Target, a YchJ family protein from Treponema socranskii (possibly one domain of it): MTNEKIDMCPCGSGKKYADCCEPVITGKTKAATAEALMRARYTAYVVHEIDFIVNTCKEGEGRGDIDRKATEDWSNQSVWHGLKILRTEKGAAGDTEGIVEFEADYTRHGLRDKHHETAAFEKTDGEWL

Starting design, a 72-residue minibinder: QRRRLPLSWRRRNGRGISFSFSVDVDEDGVASNPPPNFGSRPLPRVRRRVDSDADLEDFVDDVDDAIDRRYQ

Here is the predicted structure of the unmutated complex.
């Protein structure tokens, strides 16, 4: 379910949702950088755009492992408190590989927790995944 | 019933993907890692029935092994 009254982008970029992650999530534009993709994937958890999350997993065996139902449940059962991009390594518009280290802050089942990840992304045929 | 076990993982070449998350054990005694990571490379799903602390340690090993196999 989409939060219809989002003003500022949940990813914490300081931009409005409509000017940050929404065009990427809805497919109006592609993410220009690995960081932009990561911000959009986090925001998709917040706004419950499960198709975007599934469709931006790297094609092949990795995509076959994603559990859509569990992803949807996790997205819906959590209160999302923010995303912090800690560092990036490559992943600029002219690169084909990128690393984004981040923390996602959330509360699920009454327990506040942080998801810390160092994630690798690749750009294939002009699309970060 | 919840237990929190941080997991860290490194790529084979010495610079790696790392994760930290909680492990949940449901009412049926089934432990699971969180569903997908937020990166575009999903964390392999692992589920294991756990009846003891030793079983929980085996679950953690299963997750580490699955990550290793995925990202070799």
């Amino acid at each position: 379910m989409t939060n219809e009254k989002i003003d500022m982008c949940p990813c914490g970029s300081g931009k409005k949702y409509a000017d940050c992650c929404e065009p990427v999530i809805t497919g109006k534009t592609k993410a220009a950088t690995a960081e932009a993709l990561m911000r959009a994937r986090y925001t998709a958890y917040v706004v419950h755009e499960i198709d975007f999350i599934v469709n931006t997993c790297k094609e092949g065996e990795g995509r076959g492992d994603i559990d859509r139902k569990a992803t949807e449940d996790w997205s819906n059962q959590s209160v999302w408190h923010g995303l912090k991009i800690l560092r990036t390594e490559k992943g600029a518009a002219g690169d084909t590989e990128g690393i984004v280290e981040f923390e996602a802050d959330y509360t699920r089942h009454g327990l506040r927790d942080k998801h810390h990840e160092t994630a690798a992304f690749e750009k294939t045929d002009g699309e970060w995944l | 019933q919840r237990r929190r076990l941080p997991l860290s993982w490194r790529r084979r070449n010495g610079r790696g993907i790392s994760f930290s998350f909680s492990v949940d054990v449901d009412e049926d005694g089934v432990a699971s890692n969180p569903p997908p990571n937020f990166g575009s490379r999903p964390l392999p799903r692992v589920r294991r029935r756990v009846d003891s602390d030793a079983d929980l340690e085996d679950f953690v090993d299963d997750v580490d092994d699955a990550i290793d196999r995925r990202y070799q």

The site spans target helices bearing Arg41, Tyr45 and Trp74, strands bearing Trp80, Tyr106 and Leu111 to Glu122, and a loop around Asp67. All structures and binding effects here are computed, not measured. Each candidate carries swaps in the template, the best binder so far. The first template is the starting design, which has no reliable pose.

Is swapping proline 36 to isoleucine, phenylalanine 38 to methionine and arginine 47 to tyrosine neutral for binding? Yes, it is predicted to be about neutral. Positions 36 and 38 lie in a loop and 47 in a strand, but neither design settles on the target, so there are no contacts to compare. The template stays.

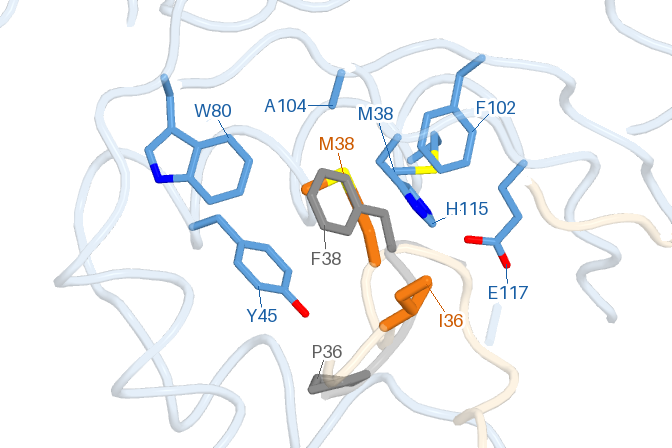
Phenylalanine 38 to methionine and proline 36 to isoleucine near target Tyr45, Trp80 and Phe102, with old side chains gray, new ones orange and target residues blue. Each close-up shows one of several predicted models, with close polar atoms joined by dashes; some don't hold up in repeat predictions, and the text doesn't count them.

How does a candidate with serine 18 to arginine, aspartate 24 to glutamate and asparagine 37 to tyrosine compare with the template? It probably matches it in predicted binding. These swaps, two in the second strand and one in a loop, leave the pose unresolved and are set aside.

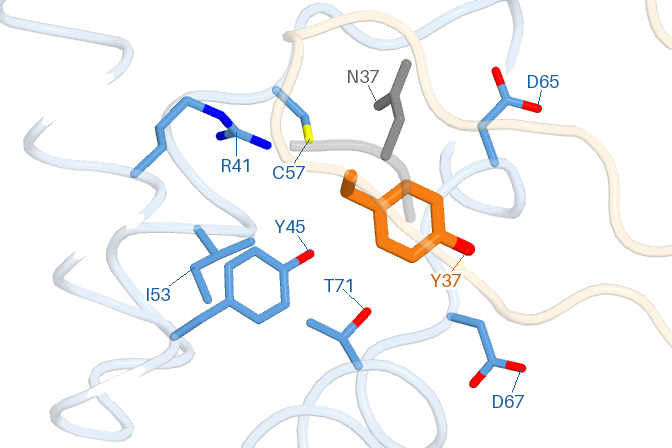
Asparagine 37 to tyrosine, with target Arg41, Tyr45 and Ile53.

Does phenylalanine 38 to aspartate enhance binding? No, it reduces predicted binding and is dropped. Trading a hydrophobic ring for a charge may cost the loop a packing surface, though no dependable pose confirms this.

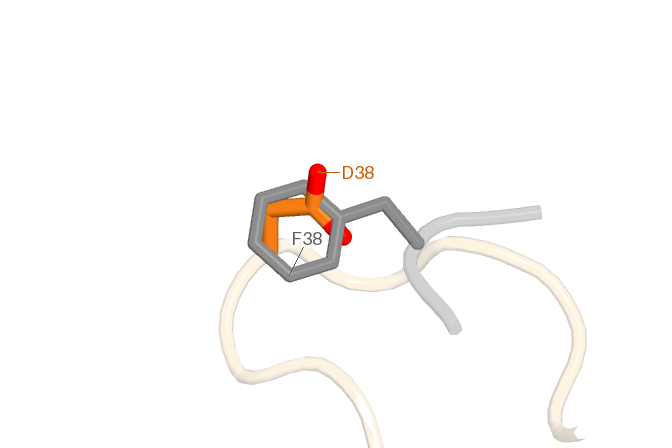
Phenylalanine 38 to aspartate, with the old binder laid onto the new pose and no target residue close enough to draw.

Does proline 36 to phenylalanine make the binder hold more tightly? Yes, more tightly in the prediction, and this becomes the template. A credible pose appears, with Phe36 against the target's Tyr45, Trp74, Trp80, Tyr106 and His115. A flat, nonpolar ring probably fills this aromatic pocket better than proline or the earlier isoleucine.

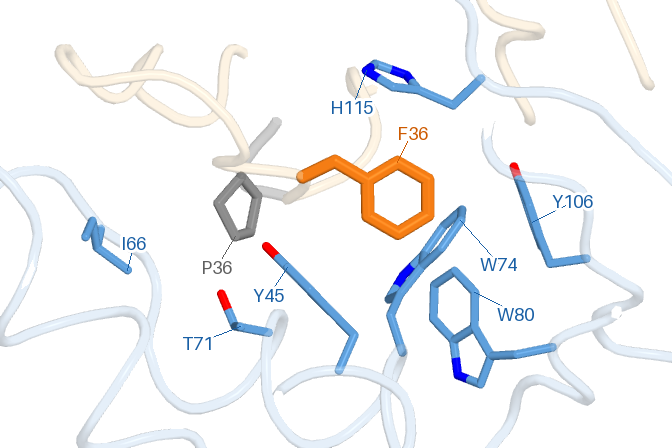
Proline 36 to phenylalanine, with target Tyr45, Trp74, Trp80, Tyr106 and His115.

Assume proline 35 to asparagine and proline 42 to threonine are introduced: is binding predicted to drop? Yes, so both prolines stay. Pro35 rests on the target's Ala70, Thr71 and Trp74, and Pro42 on its Cys57, Gly62 and Ile66. The candidate's pose is uncertain, perhaps because the loop loses stiffness and nonpolar surface.

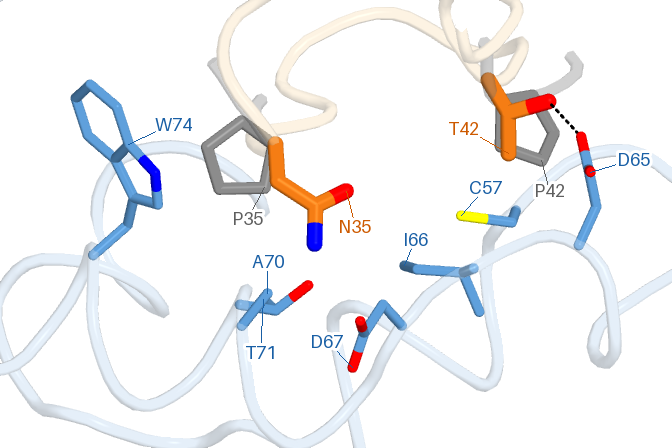
Proline 35 to asparagine and proline 42 to threonine, with target Cys57, Ile66, Ala70 and Trp74.

Is arginine 45 to serine a neutral change? No, it is predicted to be detrimental and is discarded. This loop residue's salt bridge with target Asp67 becomes a hydrogen bond. Serine may be too small to contribute much, and a new salt bridge from binder Asp24 to target Arg108 does not compensate.

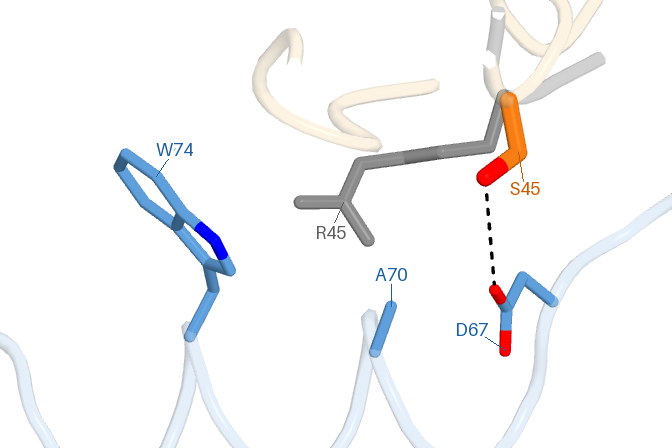
Arginine 45 to serine, with target Asp67, Ala70 and Trp74.

How does arginine 4 to asparagine with phenylalanine 19 to leucine fare? It is expected to underperform the template, which stands. In the binder's strands, Arg4 leans on target Leu111 and pairs with Asp113, while Phe19 covers target Glu117. The smaller replacements give no clear pose, and either could be responsible.

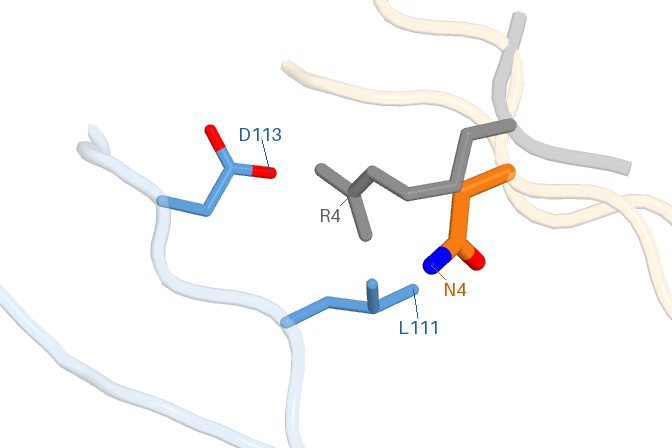
Arginine 4 to asparagine, laid onto the earlier pose, with target Leu111 and Asp113.

Do isoleucine 17 to valine and phenylalanine 19 to serine enhance binding? No, modelled binding falls, and neither is kept. Loop residue Ile17 touches target Ala120, and Phe19 lies on target Glu117. Shrinking both plausibly removes packing along that strand, and the pose becomes unreliable.

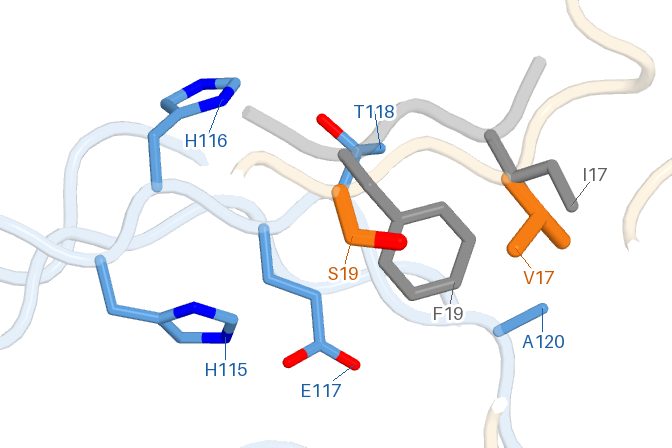
Phenylalanine 19 to serine and isoleucine 17 to valine, with target His115, Glu117 and Ala120.

Does a candidate with asparagine 37 to glutamine and glycine 39 to valine bind more tightly? No, it is predicted to bind far less tightly and is dropped. The template's Asn37 backbone hydrogen-bonds to target Arg41 and Tyr45, while Gly39 just grazes target Arg41, Glu117, Ala119 and Phe121. Extra bulk may crowd this loop, and no firm pose survives.

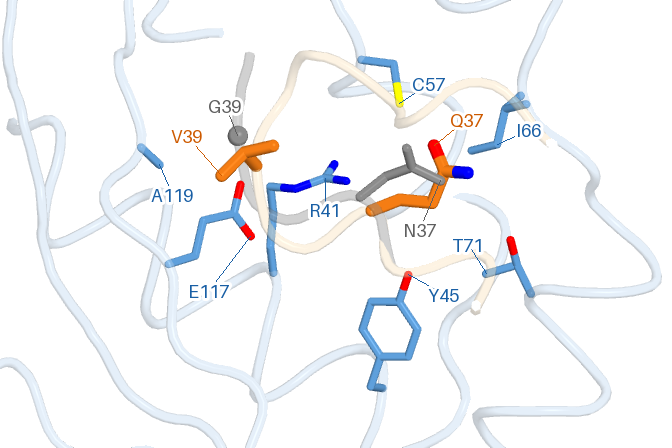
Asparagine 37 to glutamine and glycine 39 to valine, with target Arg41, Tyr45 and Glu117.

Assume phenylalanine 19 to aspartate and asparagine 37 to glutamine are introduced: does predicted binding drop? Yes, steeply, and the template holds. The pose is again undefined. Aspartate would put a negative charge where Phe19 meets target Glu117, but glutamine 37 is also under suspicion, having now featured in two large losses.

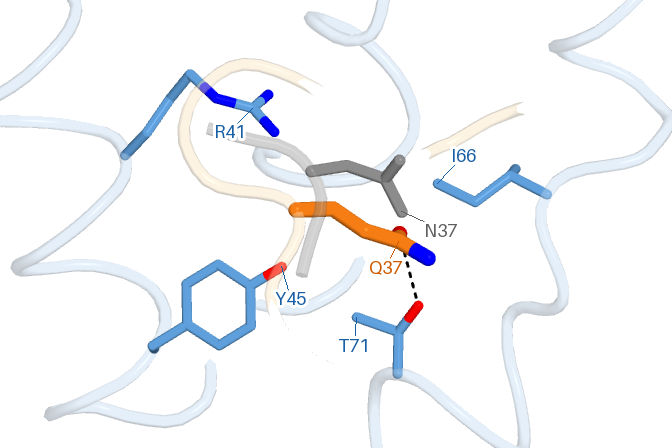
Asparagine 37 to glutamine, with target Arg41, Tyr45, Ile66 and Thr71.

Is asparagine 37 to phenylalanine with proline 42 to isoleucine neutral? No, the pair is computed to be detrimental and is left behind. With no trustworthy pose, one can only infer that the swaps disturb the loop's hydrogen bonds to target Arg41 and Tyr45, or its fit against Cys57 and Ile66.

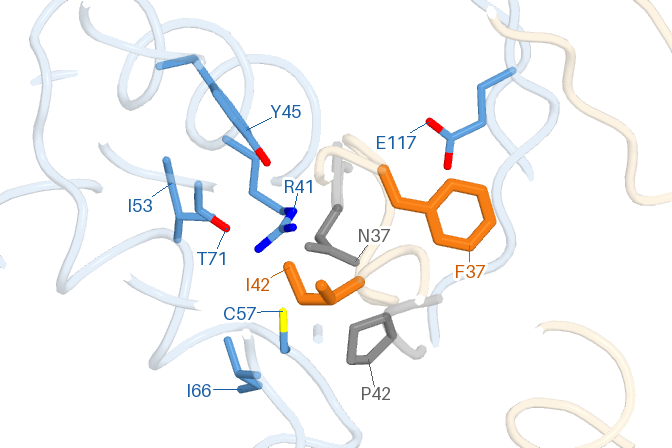
Asparagine 37 to phenylalanine and proline 42 to isoleucine, with target Arg41, Tyr45, Cys57 and Ile66.

How does a candidate with isoleucine 17 to glutamate, aspartate 24 to tyrosine and aspartate 65 to arginine compare? It is predicted to outperform the template by far, and replaces it. Where Asp24 only brushes target Arg108, Tyr24 packs against target Trp74 and Leu111 and hydrogen-bonds to Tyr106 and Asp113. A ring with a polar tip suits such a mixed surface, though no swap is tested alone. Glu17 keeps the contact with target Ala120, and Arg65, in the binder's helix, makes no lasting one. Binder Arg15 gains a salt bridge to target Glu97, and binder Arg4 trades packing on target Leu111 for a hydrogen bond to Arg112's backbone.

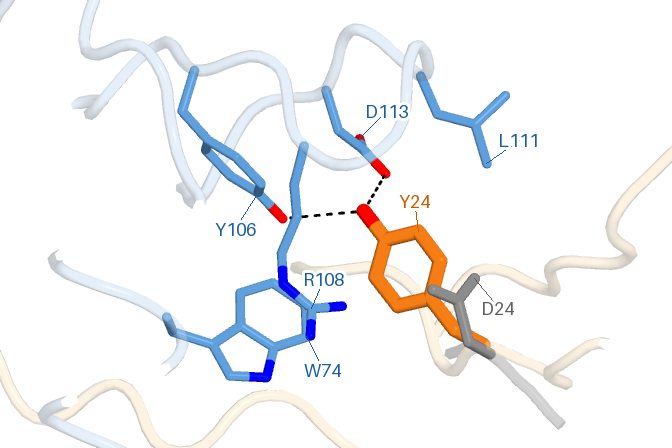
Aspartate 24 to tyrosine, with target Trp74, Tyr106, Leu111 and Asp113.

Do serine 20 to glutamine and asparagine 37 to serine enhance binding? Yes, predicted binding improves, and both enter the template. Position 20 keeps its backbone pairing with target His116. Ser37 retains the backbone bond to target Arg41 but loses Asn37's other hydrogen bonds. The smaller residue may let the loop settle, since binder Gly39 now bonds to target Glu117. Binder Phe19 also reaches target His115, and the credit cannot be divided.

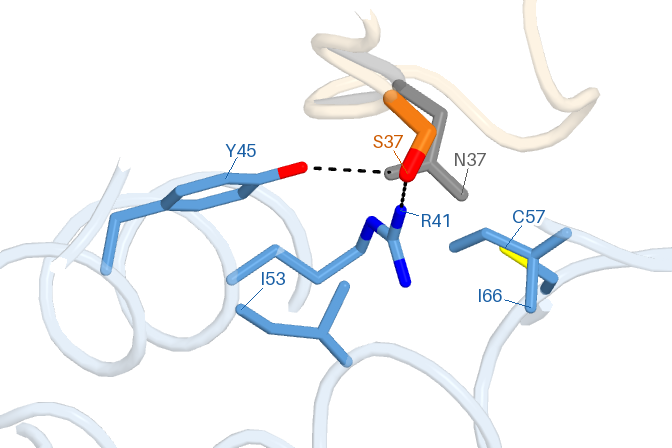
Asparagine 37 to serine, with target Arg41, Tyr45 and Ile66.

Does the binder hold more tightly with glutamate 17 to leucine, phenylalanine 36 to tyrosine and arginine 45 to valine? No, far less tightly in the model, so the template remains. Leu17 adds contact with target Ala119, but Tyr36 misses target Tyr106 and His115, and Val45 loses target Asp67 and Ala70. Binder Arg15 also gives up its salt bridges to target Glu97 and Glu122. Any of these losses could matter.

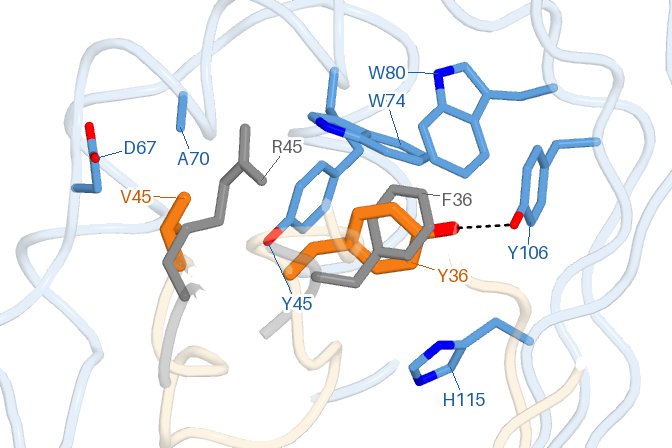
Phenylalanine 36 to tyrosine and arginine 45 to valine, with target Asp67, Trp74, Tyr106 and His115.

Assume glutamine 20 to arginine, proline 35 to phenylalanine and phenylalanine 36 to leucine are introduced: is binding expected to drop? Yes, sharply, and none is kept. No convincing pose remains. Leucine may underfill the aromatic pocket, though the swaps also alter Pro35's seat on target Ala70 and Trp74 and the residue paired with target His116.

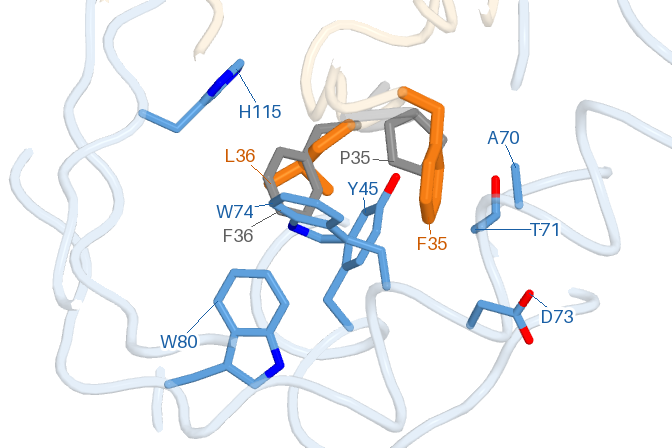
Phenylalanine 36 to leucine and proline 35 to phenylalanine, with target Tyr45, Ala70, Trp74 and Trp80.

Is arginine 3 to isoleucine with phenylalanine 36 to histidine neutral? No, it is predicted to be highly detrimental and is discarded. Strand position 3 has no stable target contact either way. His36 hydrogen-bonds to target Tyr45 and Thr71 but leaves Trp74, Trp80, Tyr106 and His115, suggesting that a polar ring suits the pocket poorly. Binder Tyr24 also loses its bond to target Asp113.

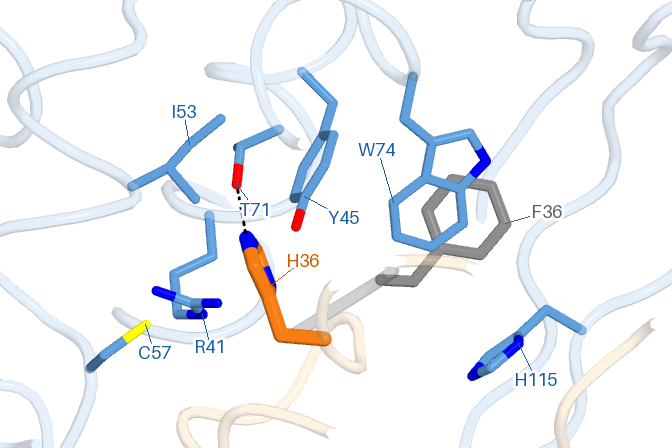
Phenylalanine 36 to histidine, with target Tyr45, Thr71, Trp74 and His115.

How does arginine 45 to tyrosine with aspartate 64 to arginine compare with the template? It probably outperforms it in predicted binding, and both swaps are kept. Binder Tyr45 packs against target Asp67 and Ala70 without the old salt bridge, so size may matter more than charge, consistent with the serine and valine candidates. Helical Arg64 has no persistent target contact, yet could contribute indirectly.

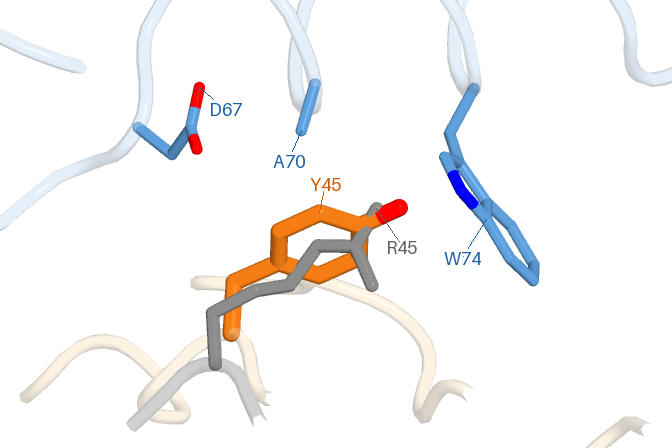
Arginine 45 to tyrosine, with target Asp67, Ala70 and Trp74.

This last candidate is the best overall, with a confidently modelled interface and far better predicted binding than the start: QRRRLPLSWRRRNGRGESFQFSVYVDEDGVASNPPFSFGSRPLPYVRRRVDSDADLEDFVDDVRRAIDRRYQ

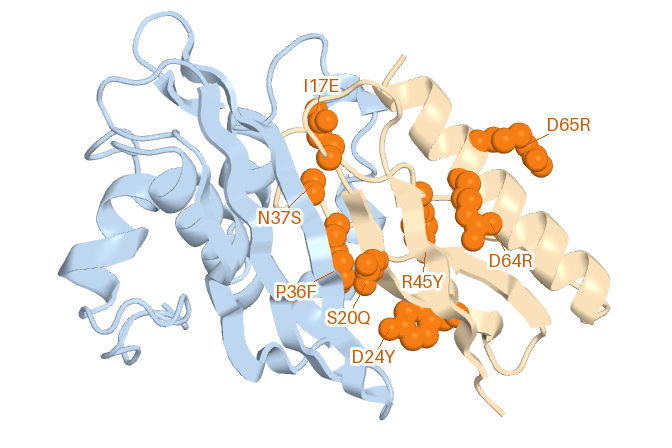
The final complex, with the target pale blue, the binder pale orange and side chains that differ from the start as orange spheres.

The predictions favor a binder loop that fills the target's aromatic surface: phenylalanine at 36 among target Tyr45, Trp74 and Trp80, and phenylalanine at 38 against target Tyr42, Phe102 and Ala104. Around these, they favor prolines at 35 and 42, small residues at 37 and 39 whose backbones bond to target Arg41, and a large side chain at 45.

They also favor binder positions 18 and 20 pairing with the backbone of target Thr118 and His116, supported by phenylalanine at 19, tyrosine at 24, and arginines at 4 and 15 facing target Asp113 and Glu97. They disfavor aspartate at 38 and serine at 45. On evidence from combined swaps only, they also argue against tyrosine, leucine or histidine at 36, smaller residues at 19, and added bulk at 37 or 39.